Nanobody edits against a DUF465 domain-containing protein

The target is a DUF465 domain-containing protein, possibly just one domain of it: MICDHRRDLYQWALCVDQIEQEDIRQRLADLRVEHRDLDEAIARLAEGVFVDQLQLSRLKKRKLLIKDMIARLESRLIPDLNA

The starting design is a 120-residue nanobody: EVQLVESGGGVVQPGGSLRLSCAASGFTFSDYYMYWYRQAAGIERELIAAIGLFGGTDYVDSVKGRFTISRDNSENTMYLQMNSLRAEDTGLYYCATDYGEDFDSDDEYWGQGTLVTVSS

Structure prediction before any mutation:
């Protein structure tokens, strides 16, 4: 929900933290979809009669970037904000 | 000046192990992605392993489960632990780095390579 009315700083800070955590989870979901799509595309291209090693290398590097971004965002997740 | 120096190559029997090292200098090592490439005779250089900044790693299927890429940012060194080596793993092994900001750039720096020979 939206953090727009405060009665004390502690309740406002908890609400802002929950919004940030939800944003991280949405970004992770999007990145995981992209990673899976790239993985499938790489597999199809590698099955061809003529394999373009430059094209595969570019896709594999992009896949690594996505994997690294996922790792970074996962490190920012708080396991449970409910206390 | 960017320099990458591979070492650890040699002759090993099938099923054996080798550990390759890549010593880096001339750039802030911890800010850049690092890669291992392999080139067998008569074949194009192939990206086989890669490591990011925050623990991301990836491998080509032919080495997955046998090779492990790692990095030590305090020593400006990347490693490739190669286990269960096979004859098809024979080739020149190059380390490489992305020095640019743009992911779709083909600009890479790489070293001169270290030779790995797997034969009985």
């Amino acid at each position: 929900m939206i953090c727009d009315h405060r009665r004390d700083l502690y309740q406002w800070a908890l609400c802002v933290d929950q919004i940030e955590q939800e944003d991280i989870r949405q970004r992770l979901a999007d990145l995981r979809v992209e990673h899976r799509d790239l993985d499938e595309a790489i597999a199809r291209l590698a099955e061809g009669v003529f394999v373009d090693q430059l094209q595969l290398s570019r896709l594999k590097k992009r896949k690594l970037l996505i994997k690294d971004m996922i790792a970074r965002l996962e490190s920012r997740l708080i396991p449970d904000l409910n206390a | 000046e960017v320099q990458l120096v591979e070492s650890g190559g040699g002759v090993v029997q099938p099923g054996g192990s080798l550990r390759l090292s890549c010593a880096a200098s001339g750039f802030t090592f911890s800010d850049y992605y690092m890669y291992w490439y392999r080139q067998a005779a008569g074949i194009e250089r192939e990206l086989i392993a890669a490591i990011g900044l925050f623990g991301g790693t990836d491998y080509v299927d032919s080495v997955k489960g046998r090779f492990t890429i790692s990095r030590d940012n305090s020593e400006n060194t990347m490693y490739l632990q190669m286990n269960s080596l096979r004859a098809e793993d024979t080739g020149l092994y190059y380390c490489a780095t992305d020095y640019g900001e743009d992911f779709d750039s083909d600009d890479e720096y790489w070293g001169q390579g270290t030779l790995v020979t797997v034969s009985s």

Every structure and every effect on binding described here comes from computation, not experiment. Numbering runs sequentially along each chain, without an antibody scheme. Residues belong to the binder unless marked as the target's.

The nanobody sits on a mostly helical, largely basic stretch of the target. In CDR1, Tyr33 lies against target Leu64 and Leu65 and hydrogen-bonds to target Asp68, while Tyr35 rests on target Lys61. The CDR2 backbone hydrogen-bonds to target Lys67 and Asp68, and Asp58 pairs with target Lys63. CDR3 places Phe103 on target Leu65 and forms salt bridges to target Arg58 and Lys61. Framework residues cover the region from target Gln53 to Lys61. Each mutant is made from the best design so far, called the parent.

Assessed Tyr33→Phe, Ile51→Leu, Gly52→Ile and Gly55→Lys; the mutant is predicted to underperform the parent. It cannot be placed reliably, so its contacts are unknown. Phenylalanine lacks the hydroxyl for bonding to target Asp68, and replacing the glycines may crowd CDR2, but no edit can be singled out.

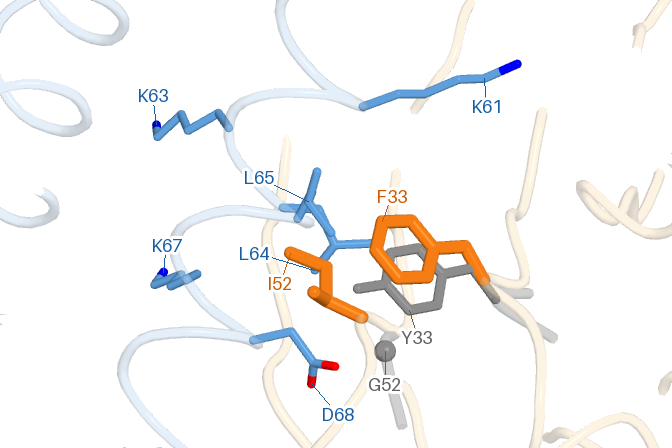
Tyr33→Phe and Gly52→Ile overlaid on the parent's pose near target Leu64 and Asp68, with old side chains gray, new ones orange and target residues blue. The close-ups each come from a single predicted structure, whose polar contacts are dashed; the text follows the consensus of the predictions, so the two can differ.

In comparison to the parent, the mutant carrying Gly52→Tyr and Gly56→Lys shows a loss of predicted affinity. In the parent, Gly52 grazes target Leu64 and Asp68, and the Gly56 backbone bonds to that aspartate. The new pose is uncertain, but a loop this close to the helix plausibly has little room for large side chains.

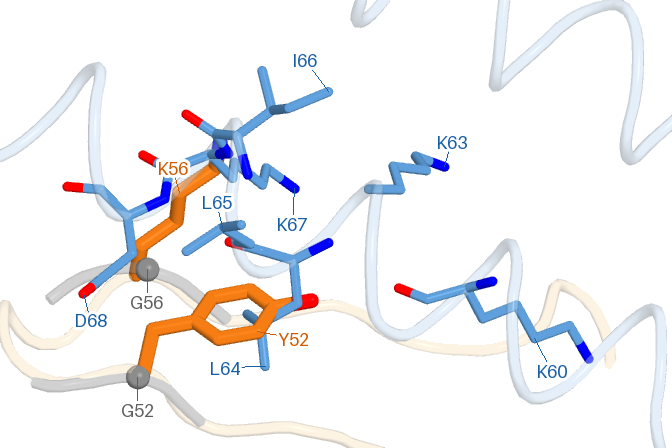
Gly52→Tyr and Gly56→Lys overlaid on the parent's pose near target Leu64, Lys67 and Asp68.

Given Tyr35→Trp, Phe54→Tyr, Asp104→Asn and Asp107→Asn, binding is expected to improve. The larger ring of Trp35 stays on target Lys61 and also reaches target Leu64. Tyr54 keeps the phenylalanine's contacts with target Asp68 and Arg72. Neither aspartate has a steady partner in the parent, whereas Asn107 hydrogen-bonds to target Lys61 and Asn104 brushes target Arg58. Elsewhere, Leu47 gains a backbone hydrogen bond to target Lys60, Tyr37 and Glu108 lose their bonds to target Lys61, and Phe103 leaves target Leu65. Better burial of target Leu64 may contribute, though the edits share the credit. This mutant becomes the parent.

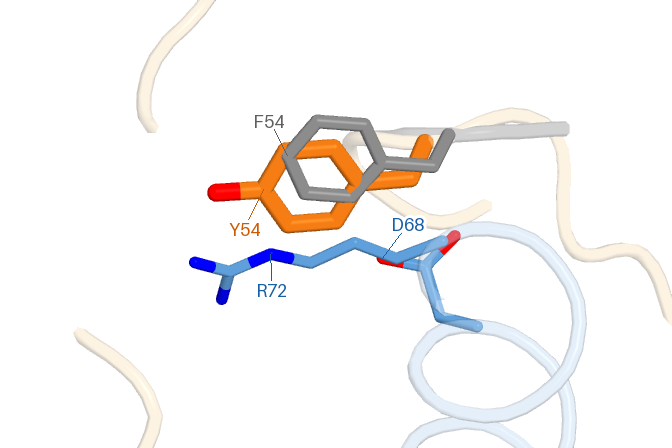
Phe54→Tyr beside target Asp68 and Arg72.

Status of Asp58→Val and Glu101→Ile: predicted affinity greatly diminished versus the parent. There, Asp58 forms a salt bridge with target Lys63 and leans on target Lys67, while Glu101 rests on target Leu65. No dependable pose emerges. Removing an acid beside these lysines is a likely cost, though position 101 may matter too.

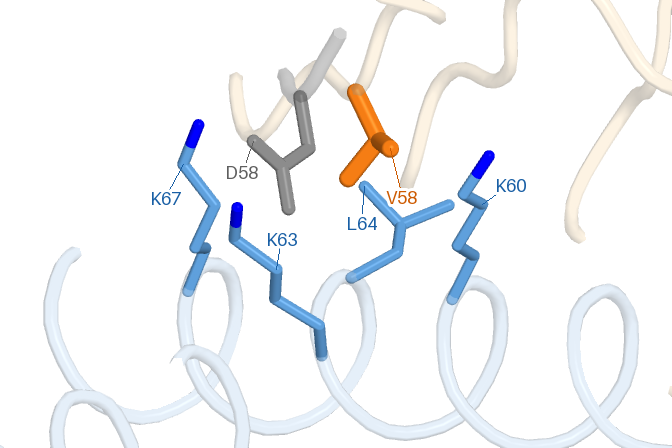
Asp58→Val among target Lys60, Lys63, Leu64 and Lys67.

Assessed Gly56→Ala; the mutant is predicted to outperform the parent. The backbone hydrogen bond to target Asp68 survives, and the alanine now nestles against target Lys67 and Asp68. Phe103 also returns to target Leu65. A methyl group seems to fill a small gap without displacing the loop. Ala56 is carried forward.

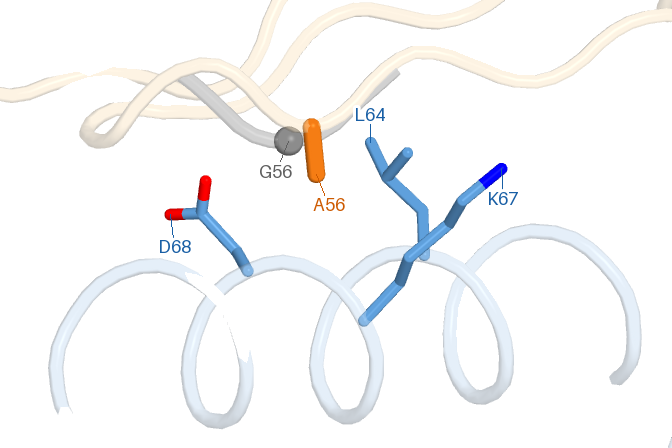
Gly56→Ala beside target Leu64, Lys67 and Asp68.

In comparison to the parent, the mutant carrying Ala56→His shows a large loss of predicted affinity. Alanine's close fit against target Lys67 and Asp68 gives way to an unresolved binding mode. The imidazole ring is probably too bulky to let the backbone stay against the helix.

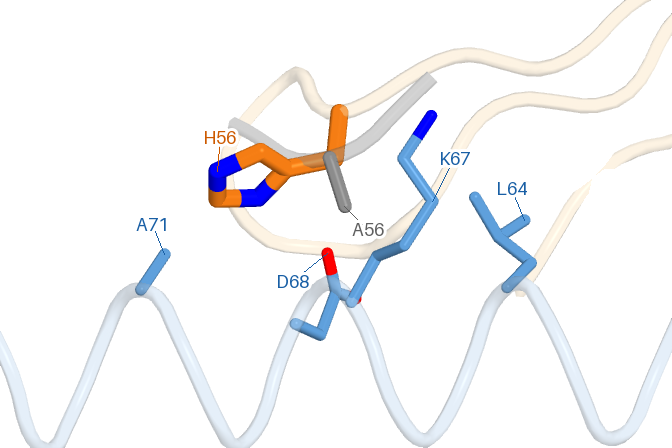
Ala56→His beside target Lys67, Asp68 and Ala71.

Given Trp35→Glu, Ile51→Tyr, Glu101→Phe and Glu108→Tyr, binding is expected to be much weaker. In the parent, Trp35 covers target Lys61 and Leu64 and Glu101 meets target Leu65, while Ile51 and Glu108 are marginal. The mutant's placement is unclear. Glutamate could complement the lysine's charge, but it would be a poor cover for the leucine.

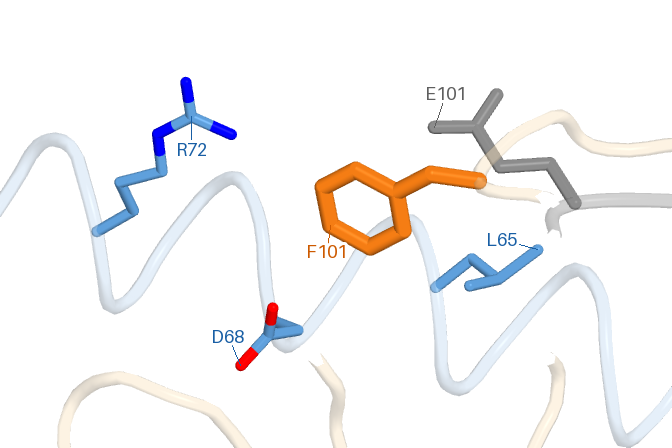
Glu101→Phe near target Leu65, Asp68 and Arg72.

Status of Tyr33→Phe, Tyr54→Phe, Asp58→Asn and Phe103→Val: predicted affinity far below the parent's. These modest-looking edits remove the hydroxyl facing target Asp68, the charge paired with target Lys63, and the ring lying on target Lys61 and Leu65. Without a trustworthy pose, the costs cannot be separated. Phe54 seems the least suspect, since it makes the same contacts as tyrosine in the starting design.

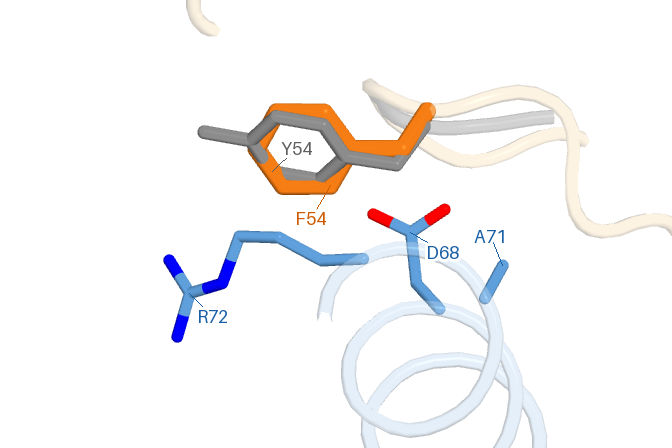
Tyr54→Phe overlaid on the parent's pose near target Asp68, Ala71 and Arg72.

Assessed Tyr33→Trp, Tyr54→Ile, Ser105→Gly and Asp106→Gly; the mutant is predicted to fall far short of the parent. Both tyrosines contact target Asp68 in the parent, while Ser105 and Asp106 hardly engage. The complex is poorly defined. Reshaping the aromatic contacts may be responsible, and adjacent glycines could also loosen CDR3.

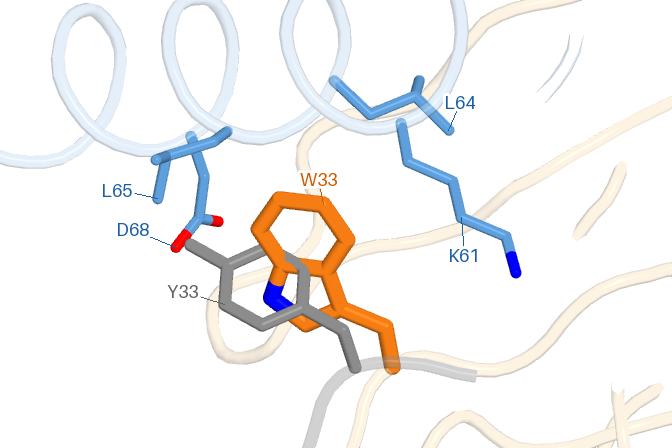
Tyr33→Trp beside target Leu64, Leu65 and Asp68.

In comparison to the parent, the mutant carrying Trp35→Arg, Gly55→Lys, Ala56→Asp and Asn104→Thr shows a steep drop in predicted affinity. It finds no convincing position on the target. Judging from the parent, Arg35 would face target Lys61 and Asp56 would adjoin target Asp68, so repulsion between like charges is a reasonable suspicion.

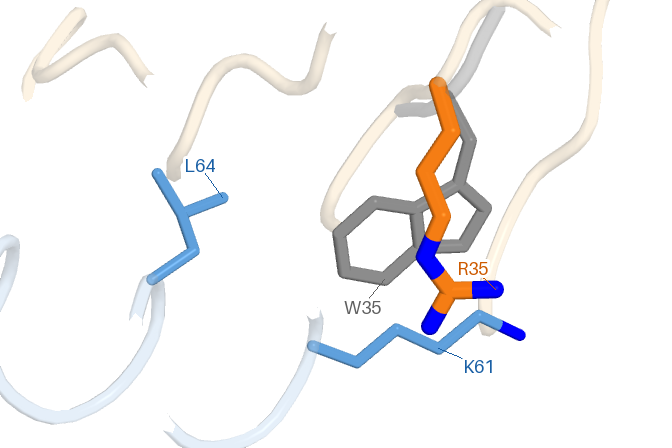
Trp35→Arg overlaid on the parent's pose near target Lys61 and Leu64.

Given Trp35→Tyr, Leu53→Ser, Thr57→Ile and Glu101→Leu, binding is expected to be sharply diminished. The new contacts cannot be read reliably, but Tyr35 does not cover target Leu64 in the starting design and may fall short again. Leu53 and Thr57 bond to target Asp68 and Lys67 through their backbones, so the parent's contacts say little about those side chains.

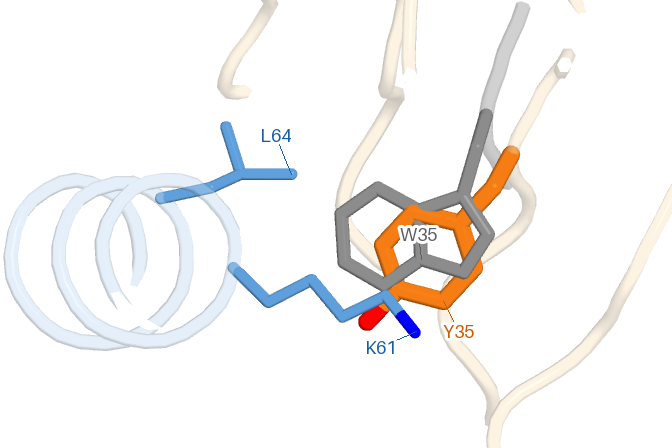
Trp35→Tyr beside target Lys61 and Leu64.

Status of Ser105→Asp: predicted affinity about the same as the parent's. Serine only skims target Leu54 and Lys61, and aspartate makes no lasting contact. An extra negative charge apparently adds little without a partner, even near a basic surface. The parent keeps Ser105.

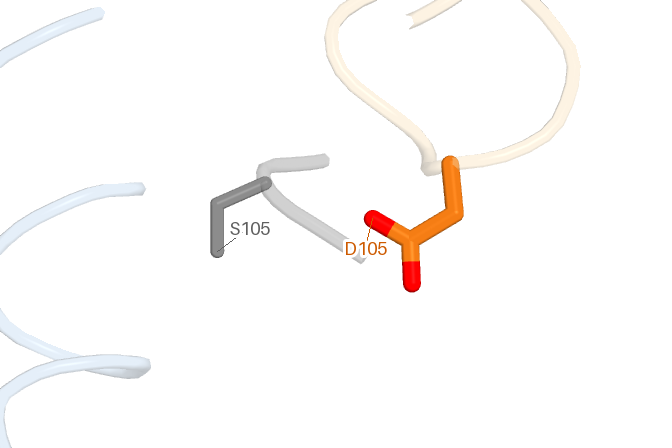
Ser105→Asp with the parent overlaid on the mutant's pose and no target residue close enough to draw.

Assessed Tyr33→Arg, Leu53→Gln, Phe103→Gly and Ser105→Gly; the mutant is predicted to underperform the parent by a wide margin. Tyr33 and Phe103 both lie on target Leu65 in the parent. Exchanging their rings for a charged side chain and a glycine probably strips away nonpolar packing, although the resulting geometry is uncertain.

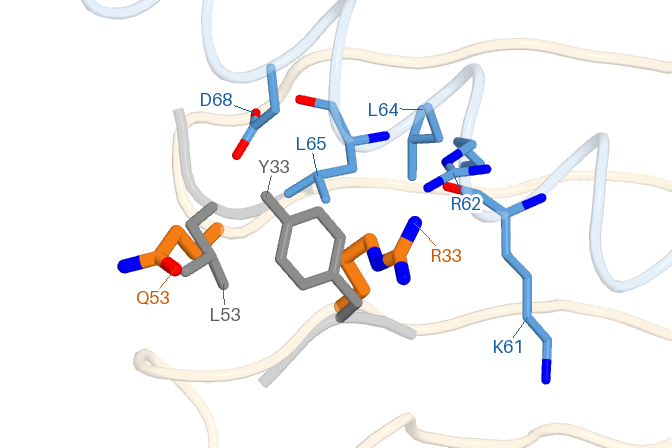
Tyr33→Arg and Leu53→Gln overlaid on the parent's pose near target Leu64, Leu65 and Asp68.

In comparison to the parent, the mutant carrying Ala50→Ser, Gly52→Tyr, Tyr54→Lys and Thr57→Trp shows much lower predicted affinity. It settles into no clear arrangement. On the parent's geometry, Ser50 would bring a polar group to target Leu64, Lys54 would put a positive charge by target Arg72, and the new rings could crowd CDR2.

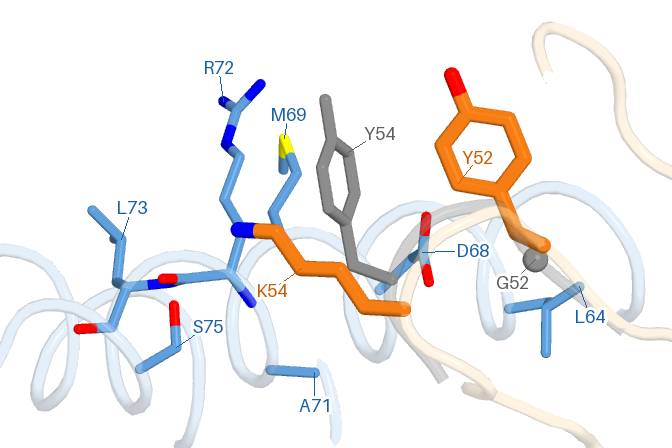
Gly52→Tyr and Tyr54→Lys overlaid on the parent's pose near target Leu64, Asp68 and Arg72.

Given Trp35→Tyr, Ile51→Phe, Leu53→Lys and Ala56→Val, binding is expected to weaken greatly. The pose is again in doubt. The smaller ring may uncover target Leu64, and branched valine may not fit where alanine meets target Lys67 and Asp68, but neither effect is isolated.

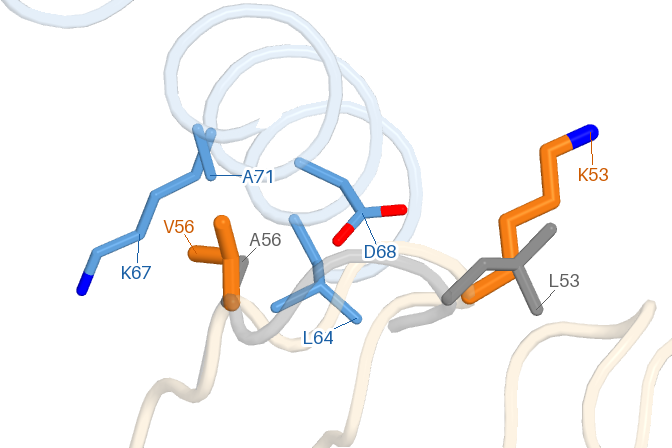
Ala56→Val and Leu53→Lys overlaid on the parent's pose near target Lys67, Asp68 and Ala71.

Status of Trp35→Tyr and Glu101→Ser: predicted affinity diminished versus the parent. Tyr35 stays on target Lys61 but loses target Leu64, and Ser101 lacks glutamate's contact with target Leu65. Phe103 also slips off target Lys61. Both edits shrink a side chain, which suggests that reaching the leucine pair matters.

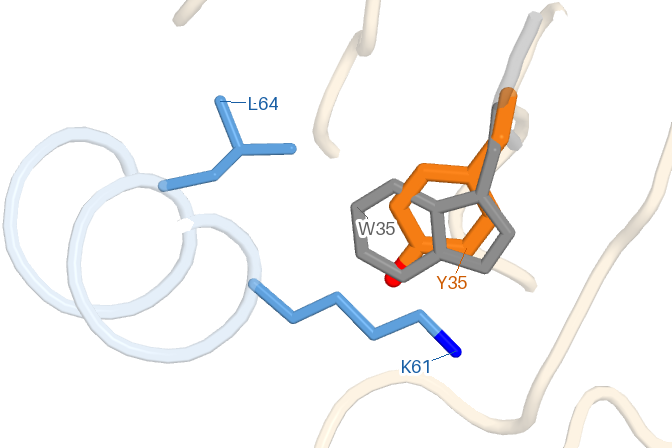
Trp35→Tyr with target Lys61 and Leu64.

Assessed Ala56→Lys; the mutant is predicted to perform far worse than the parent. Lysine still touches target Lys67 and Asp68 and extends to target Ala71. However, its backbone no longer hydrogen-bonds to target Asp68, and Ala50 comes off target Leu64. The long side chain appears to pry CDR2 away from the helix.

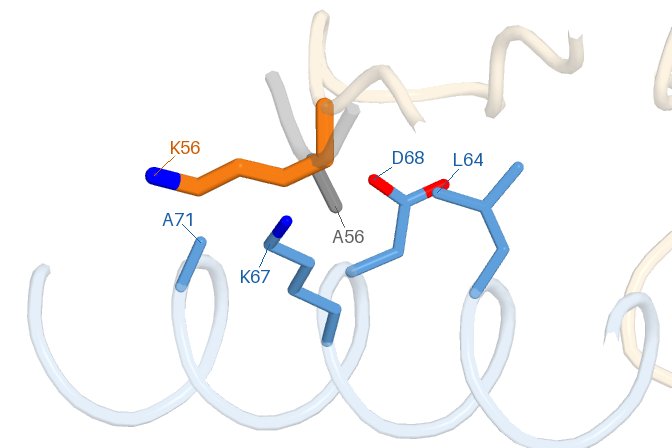
Ala56→Lys beside target Lys67, Asp68 and Ala71.

In comparison to the parent, the mutant carrying Thr57→Ile and Glu108→Asp shows a gain in predicted affinity. Ile57 keeps threonine's backbone hydrogen bond to target Lys67, and Asp108 gives up a faint contact with target Lys61, so the edited residues' own contacts do not explain the gain. Nearby, Ala56 and Asp58 close onto target Leu64, and the Asp58 salt bridge moves from target Lys63 to Lys67. A small shift in CDR2 may be the cause. Both edits are kept.

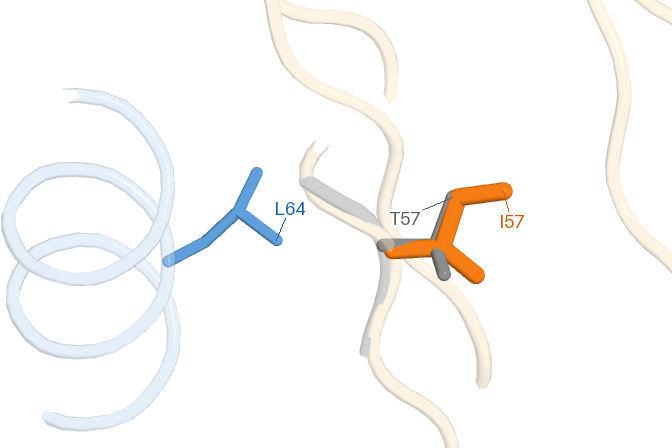
Thr57→Ile near target Leu64.

This mutant is the best design overall: EVQLVESGGGVVQPGGSLRLSCAASGFTFSDYYMWWYRQAAGIERELIAAIGLYGAIDYVDSVKGRFTISRDNSENTMYLQMNSLRAEDTGLYYCATDYGEDFNSDNDYWGQGTLVTVSS

It carries Tyr35→Trp, Phe54→Tyr, Gly56→Ala, Thr57→Ile, Asp104→Asn, Asp107→Asn and Glu108→Asp. It is predicted to bind far better than the starting design, and its interface is modelled with moderate confidence.

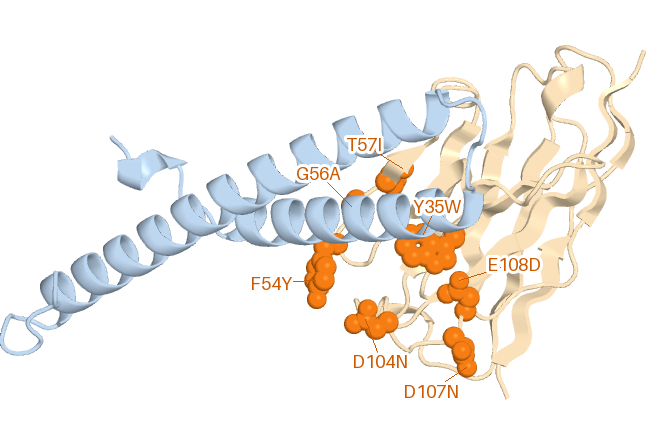
The whole final complex, with the target pale blue, the binder pale orange and side chains that differ from the start as orange spheres.

The predictions favor a binder that covers target Leu64 and Leu65 and holds the CDR2 backbone against target Lys67 and Asp68. Tyr33, Trp35 and Phe103 supply the aromatic cover, helped by small Ala50 and the long side chain of Glu101, while an aromatic ring at 54 lies against target Asp68 and Arg72. Acids appear useful where they have partners, as Asp58 does in target Lys63 or Lys67 and Asp98 does in target Lys61. Framework Glu44, Glu46 and Leu47 extend the interface over target Gln53, Ser57 and Lys60.

The clearest preference is at position 56, where alanine is favored over glycine, and histidine and lysine are strongly disfavored. With less certainty, because the edits come in groups, the predictions also favor keeping glycine at 52 and 55, preserving the Tyr33 hydroxyl and the Asp58 charge, and avoiding smaller or charged replacements for the rings at 33, 35, 54 and 103.